Designing a minibinder against an Imm61 family immunity protein

A surface that mixes arginines with exposed hydrophobic side chains poses a double problem: a binder must cover the greasy parts while giving the charged and polar groups partners to replace the water they lose. The target here, an Imm61 family immunity protein from Mycobacteriaceae, presented such a surface to a helical minibinder of 72 residues.

Target sequence: MRPDIGLTAEFECWAHEAGYEITESSSTDARAVVWNSGGEIRYFFDHHADGSVVVTSSERMGEEQFELASVVPGLVERRFIVRFSRLVRARRGLPRLSFRHSAEDIAAGYILGRQKFWGEERFTLIDPHGRTLAVVSGGQLIGTMNVVNLSIFASTNMDLIVQSLSDPEGKPLFSVRPNEEDHG

Starting binder: DVIGELYEILEFGKDVPEKEKEKELLKIAQSKESKKTLKKYYKTLKKNEKEFSKYGKALKKLLKILKELIKK

Predicted starting complex, target first:
């Protein structure tokens, strides 16, 4: 096993509780593979020498699709811990959370950008200093919503995200989904 | 709105079994909304179908059900 797979213990704990296993490398490449026990989805975390991380996914052994790239590995981990939280909260008996995705919710000082990445025009998160922090998947609608969400994760820290995801009402960062008790 | 609902189901529920996602999408189609509102959902989803197509066949099933409920 390689001594540094590029994933933190916090990430591994959330992934494991969500029902994922982590393989430091696959038989076909050297990327860290995060996969669920049903084999329905696999995430490939490619840690580059320049310190960036690129994540792709494959569903049911299908073709890999781009998920997220960032020069900030911790931001990638925050994004995926939030994604895993749906399953973690279900296992803990906690209500589902709602996450911000409206354009006006973009974190102060962050900007939605665009850039060609892997042959496609993709949306990007630009920090208050003009640095491109991340490239997201999705087009005009989903891509912009992903950038808004990611800006919130970038504007805070892992401890606050974990506190919020563990809180029954998602506070302080998130809120309970409106229709959890209402049949909505 | 329906686009936000889809984002919550599809992007933040990507790790959820396909059958559970289908159940959530069916709730949108079987909501007690007026035909006018259901037509708006169909039109919005159809315009954005390519963007959502990578989330499997669940959206295609939703569109089919909405079309039948709107029946002219």
């Amino acid at each position: 096993m390689r001594p540094d797979i590029g994933l933190t213990a916090e990430f591994e704990c959330w992934a494991h509780e969500a029902g994922y296993e982590i393989t430091e490398s696959s038989s076909t490449d050297a990327r860290a593979v995060v996969w669920n026990s049903g084999g329905e989805i696999r995430y490939f975390f490619d840690h580059h020498a320049d310190g960036s991380v690129v994540v792709t996914s494959s569903e049911r052994m299908g073709e890999e699709q781009f998920e997220l790239a960032s020069v900030v590995p911790g931001l990638v981990e925050r994004r995926f811990i939030v994604r895993f939280s749906r399953l973690v909260r279900a296992r803990r008996g906690l209500p589902r959370l709602s996450f911000r995705h409206s354009a006006e919710d973009i974190a102060a000082g962050y900007i939605l950008g665009r850039q060609k990445f892997w042959g496609e025009e993709r949306f990007t998160l630009i920090d208050p200093h003009g640095r491109t922090l991340a490239v997201v998947s999705g087009g005009q609608l989903i891509g912009t919503m992903n950038v808004v969400n990611l800006s919130i994760f970038a504007s805070t820290n892992m401890d606050l995200i974990v506190q919020s995801l563990s809180d029954p009402e998602g506070k302080p960062l998130f809120s309970v989904r409106p229709n959890e008790e209402d049949h909505g | 709105d329906v686009i936000g609902e889809l984002y919550e189901i599809l992007e933040f529920g990507k790790d959820v079994p396909e059958k559970e996602k289908e159940k959530e999408l069916l709730k949108i189609a079987q909501s007690k909304e007026s035909k006018k509102t259901l037509k708006k959902y169909y039109k919005t989803l159809k315009k954005n179908e390519k963007e959502f197509s990578k989330y499997g066949k669940a959206l295609k099933k939703l569109l089919k059900i909405l079309k039948e409920l709107i029946k002219k």

All structures and effects described here were predicted by computation, and none was checked by experiment. Each mutant was made from the best design so far and compared with it, and every edit was to the binder.

Mutant 1. K14Q/E51L changed K14 in helix 1, which paired with target E67 and hydrogen-bonded to S57, and E51 in helix 3, which hydrogen-bonded to the target backbone at G139, L141 and I142. The mutant was predicted to bind more weakly. Q14 only grazed the target, and L51 lay against target L141 without hydrogen bonds. Lost polar contacts at either position could have been responsible.

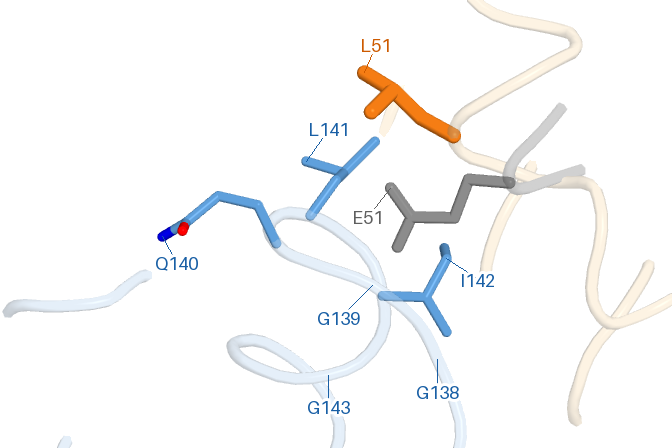
E51L is shown beside target G139, L141 and I142, with the old side chain gray, the new one orange and target residues blue. In every panel, a dashed line is a polar contact in that particular model; the discussion ignores those that don't recur across predictions.

Mutant 2. In Y7L/E20Y/F52M, the original Y7 sat among target H101, I142, M145 and N146, hydrogen-bonding to N146 and the M145 backbone. Binder E20 paired with target R86, and F52 rested on target I142. These edits were expected to reduce affinity. L7 kept hydrophobic contacts but no hydrogen bonds, while Y20 and M52 made only glancing contact, so the cost may have been shared.

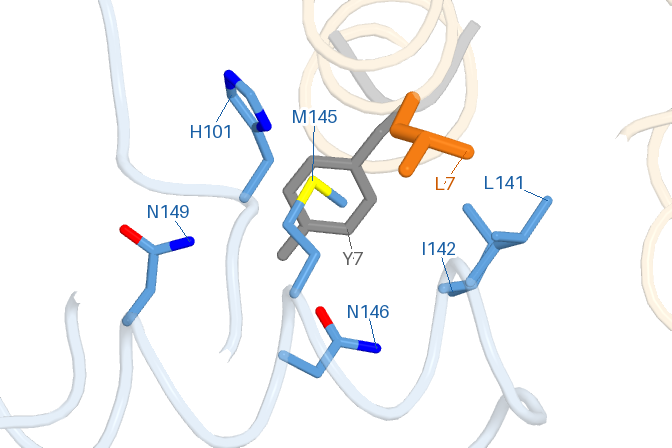
Y7L is shown with target H101, I142, M145 and N146.

Mutant 3. E5D/E11A/K54L altered E5, which paired with target R177; E11, which formed salt bridges with target R79 and R83; and K54, at the fringe of the interface. Predicted affinity fell. D5 kept its salt bridge, L54 had no lasting contact, and A11 reached the arginines only through its backbone. Losing the E11 carboxylate seemed the likeliest cause, though that edit was not isolated.

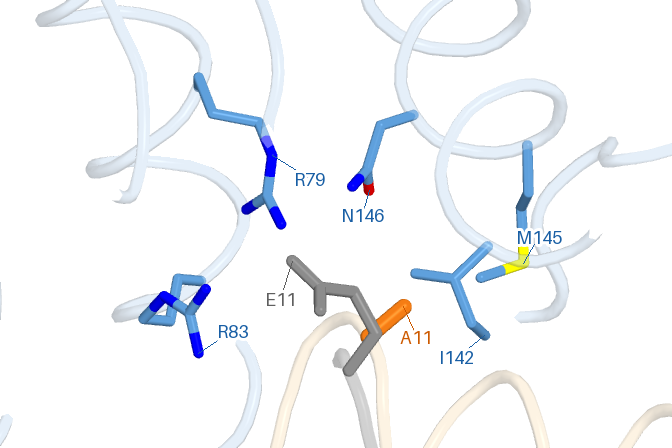
E11A is shown with target R79, R83 and N146.

Mutant 4. E8R/E24Q replaced E8, which hydrogen-bonded to target S98 and the F99 backbone, and E24, which paired with target R86, R96 and R177. Weaker binding was predicted. The binder adopted a different pose in which neither new residue held on to the target. Removing acids and adding a positive charge probably suited this arginine-rich patch poorly.

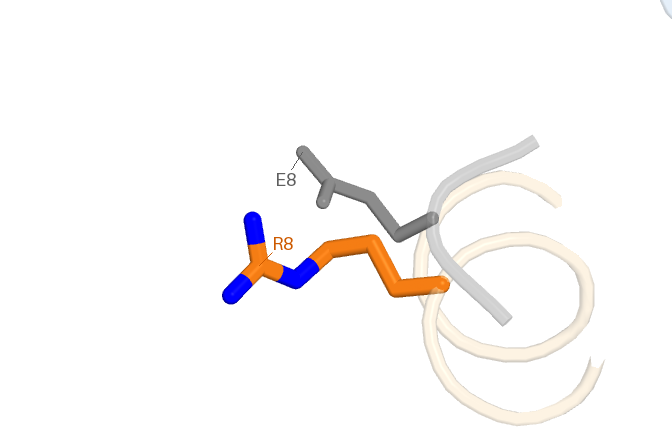
E8R is shown with the old binder laid onto the new pose and no target residue near enough to draw.

Mutant 5. L25Q changed a helix 2 leucine that had no persistent contact with the target. The edit was expected to reduce affinity. Q25 made no such contact either, but binder Y7 lost packing against target H101 and N146. Direct contacts did not explain the result; the leucine may have supported the binder's own fold.

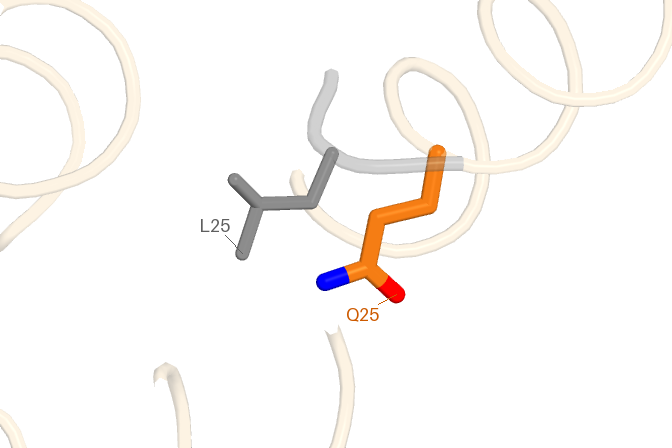
L25Q is shown with the old binder laid onto the new pose and no target residue within drawing range.

Mutant 6. E8I/G13E replaced the glutamate that bonded to target S98 and F99, along with a glycine that brushed target R86. Predicted affinity was essentially unchanged, and the starting design was retained. I8 lost the hydrogen bonds, whereas E13 formed salt bridges with target R86, R96 and R177. A gain at one position may have offset a loss at the other.

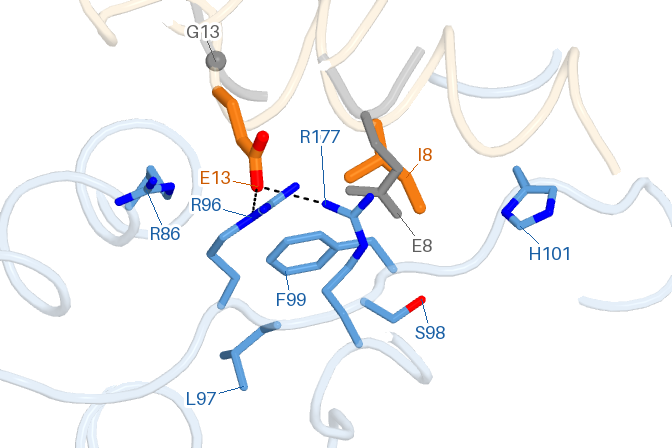
E8I/G13E is shown with target R86, R96, S98, F99 and R177.

Mutant 7. Y7D/F12Y/F52H changed the aromatic residues Y7, which lay against target H101, I142, M145 and N146; F12, against target R79, V82, F99 and N149; and F52, against target I142. This mutant was predicted to bind far more weakly. It could not be placed reliably on the target, so its contacts were unknown. Making all these positions more polar plausibly undermined the hydrophobic interface.

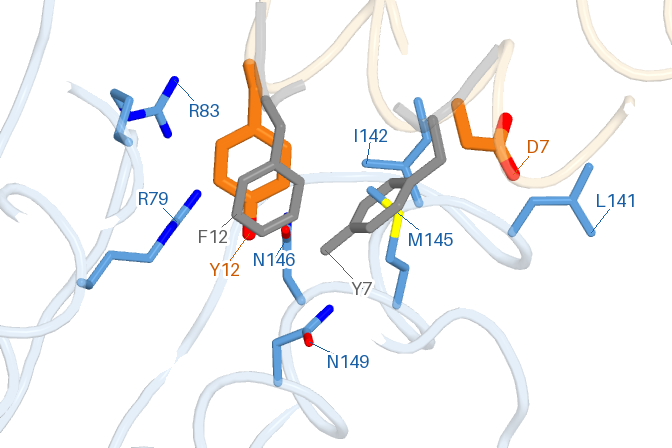
Y7D/F12Y is shown with target R79, R83, I142, M145 and N149.

Mutant 8. E51L alone revisited the glutamate that bonded to the target backbone at G139, L141 and I142. Affinity was expected to drop. L51 merely skimmed target Q140. Backbone NH groups at the start of a helix often need acceptors, so the carboxylate probably capped this target helix, which leucine could not do despite the hydrophobic neighbors.

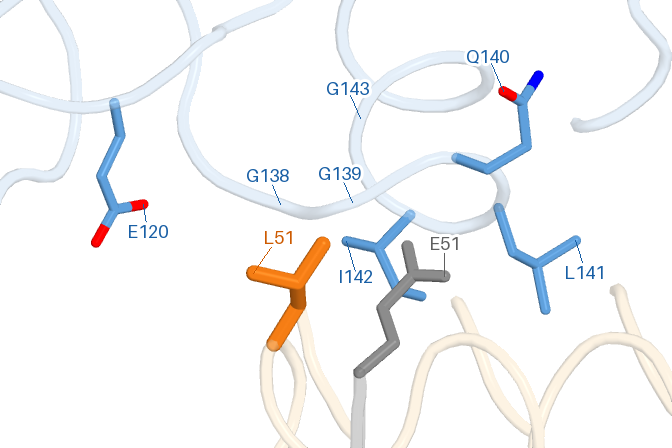
E51L is shown with target G139, Q140, L141 and I142.

Mutant 9. E11N/N48Y replaced the acid that paired with target R79 and R83 and an asparagine that rested on target L141. The pair was predicted to weaken binding. Y48 still touched L141, but the shorter, neutral N11 scarcely reached the arginines. As in mutant 3, this suggested a role for the E11 salt bridges without proving it.

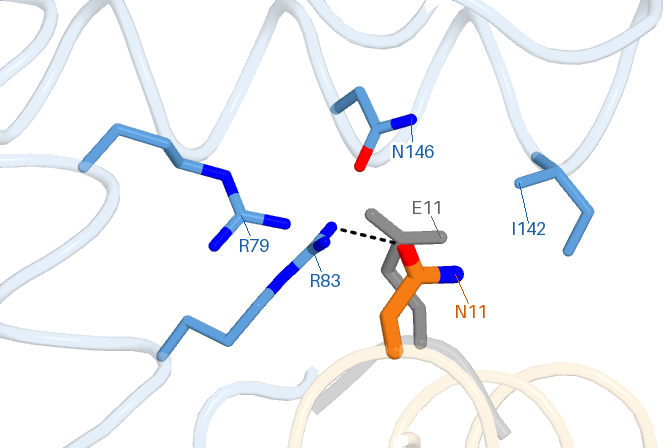
E11N is shown with target R79, R83, I142 and N146.

Mutant 10. I28Q changed a helix 2 isoleucine that had no persistent contact with the target. The mutant was predicted to bind more tightly and became the best design so far. Q28 lightly touched target R177 and N179, and packing along binder helix 1 rearranged. An amide may have suited this polar edge, but such faint contacts did not clearly explain the gain.

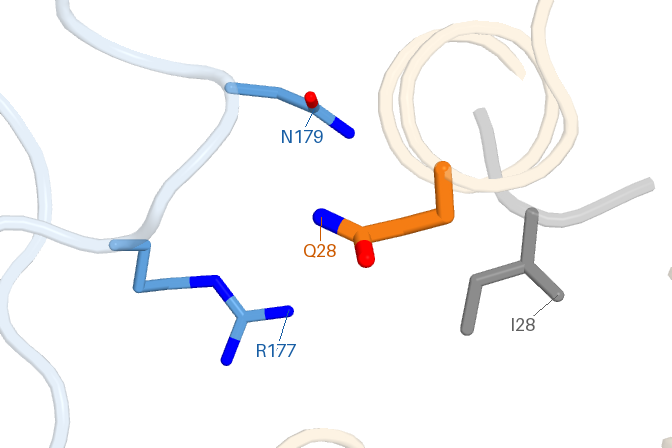
I28Q is shown with target R177 and N179, with the old binder laid onto the new pose.

Mutant 11. E8I/N48D was made on the I28Q design, where E8 contacted target S98, F99, H101 and R177, and N48 rested on target L141. A large loss of affinity was predicted. The pose shifted, I8 made only marginal contact, and D48 hydrogen-bonded to the target backbone at Q140 and L141. Unlike mutant 6, this one had no E13 that might compensate for E8I, although D48 could also have contributed to the loss.

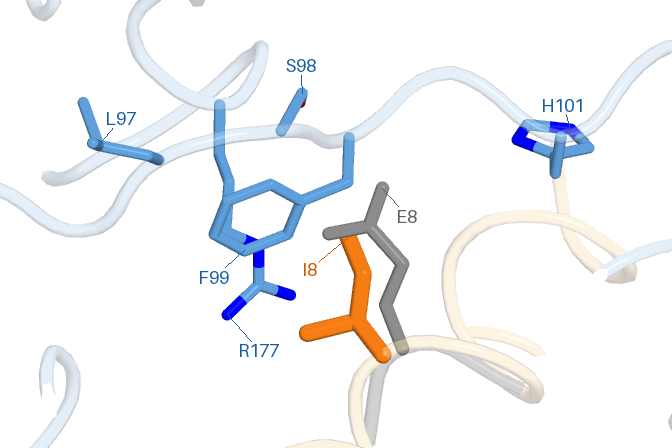
E8I is shown with target S98, F99, H101 and R177.

Mutant 12. E33L/K57R changed a loop glutamate with no lasting target contact and a helix 4 lysine that lay near target R60 and bonded through its backbone to target E59. The edits were expected to enhance affinity, and both were carried forward. L33 touched target E180, while R57 kept the backbone bond and packed against E59 and R60. The pose shifted, and binder E8 and E11 gained salt bridges with target R86. The added packing or the new pairing may have helped, but neither edit could be credited alone.

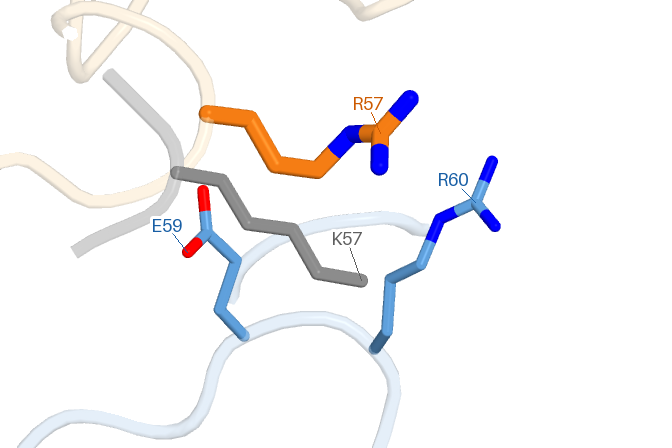
K57R is shown with target E59 and R60.

Mutant 13. I3E/E5D/E22K altered I3, which lay on target L141 and M145; E5, which paired with target R177; and E22, which had no regular target partner. Tighter binding was predicted, making this the best design so far. E3 kept the same packing partners, D5 added packing to its R177 salt bridge, and K22 stayed off the interface. Binder K14 also regained its bond to target S57, and F52 reached target L141. A closer overall fit was plausible, though the edits' contributions were not separated.

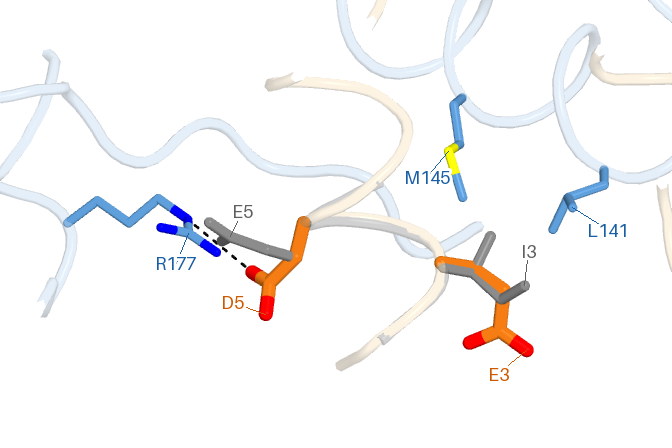
I3E/E5D is shown with target L141, M145 and R177.

Mutant 14. E18D/K54Q changed E18, which paired with target R60 while lying against E40, and K54, which sat near the like-charged target R83. Expected affinity stayed about the same, so neither edit was kept. D18 preserved the salt bridge but lay near the acidic target E40 and E59, and Q54 bonded through its backbone to target Q65. One repulsion may simply have been traded for another.

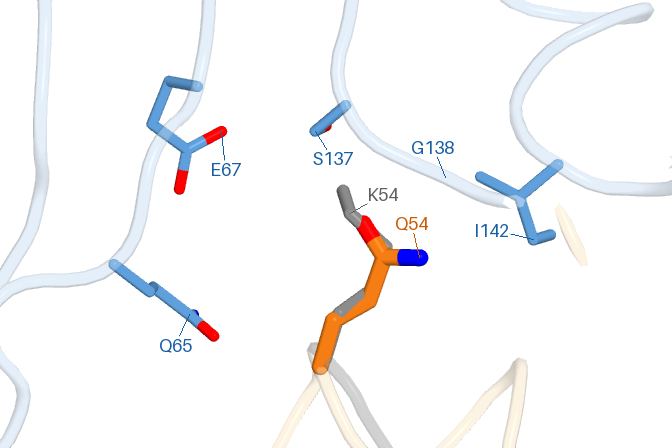
K54Q is shown with target Q65, E67 and S137.

Mutant 15. I9M/E11D/S34A altered E11, by now paired with target R79, R83 and R86, together with I9 and S34, which grazed target R96 and E181 respectively. The mutant was predicted to bind much more weakly. The pose shifted, and neither M9 nor A34 held a contact. D11 kept target R79 and R83, but both it and binder E8 lost R86. Aspartate may have been too short to span the arginines, though the other edits could have mattered.

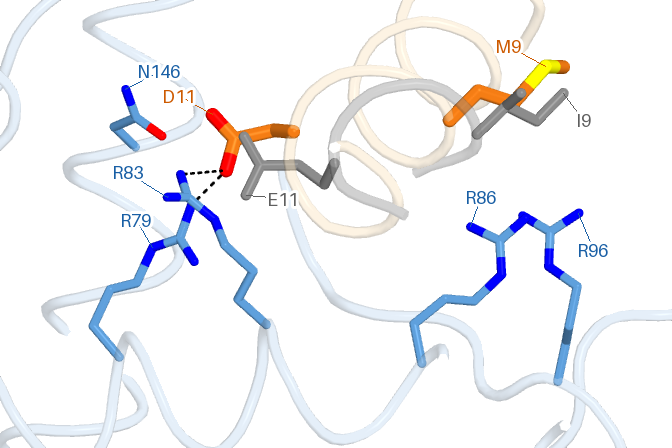
I9M/E11D is shown with target R79, R83, R86 and R96.

The best design overall was mutant 13, which carried I3E/E5D/E22K/I28Q/E33L/K57R and was predicted to bind far more tightly than the start.

Final binder: DVEGDLYEILEFGKDVPEKEKKKELLKQAQSKLSKKTLKKYYKTLKKNEKEFSKYGRALKKLLKILKELIKK

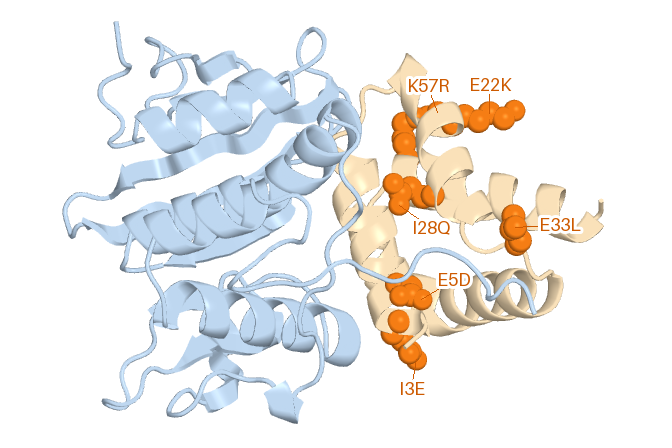
The final complex is shown with the target pale blue, the binder pale orange and side chains that differ from the start as orange spheres.

The predictions favored a binder that met the target's arginines with acids: D5 at target R177, E8 at R86, E11 across R79, R83 and R86, and D15 at R83. They also favored large hydrophobic rings, with binder Y7 and F52 covering the patch around target I142, and F12 lying against target R86, L87 and A90. Binder K14 complemented target E67, and R57 packed beside target E59 and R60. Single edits gave the clearest support for binder E51 as a partner for the target backbone, a polar Q28 at the edge, and L25 away from the interface. Evidence from combined edits argued against shortening or neutralizing E11, removing E8 without a compensating acid, or exchanging the aromatic residues for smaller or more polar ones.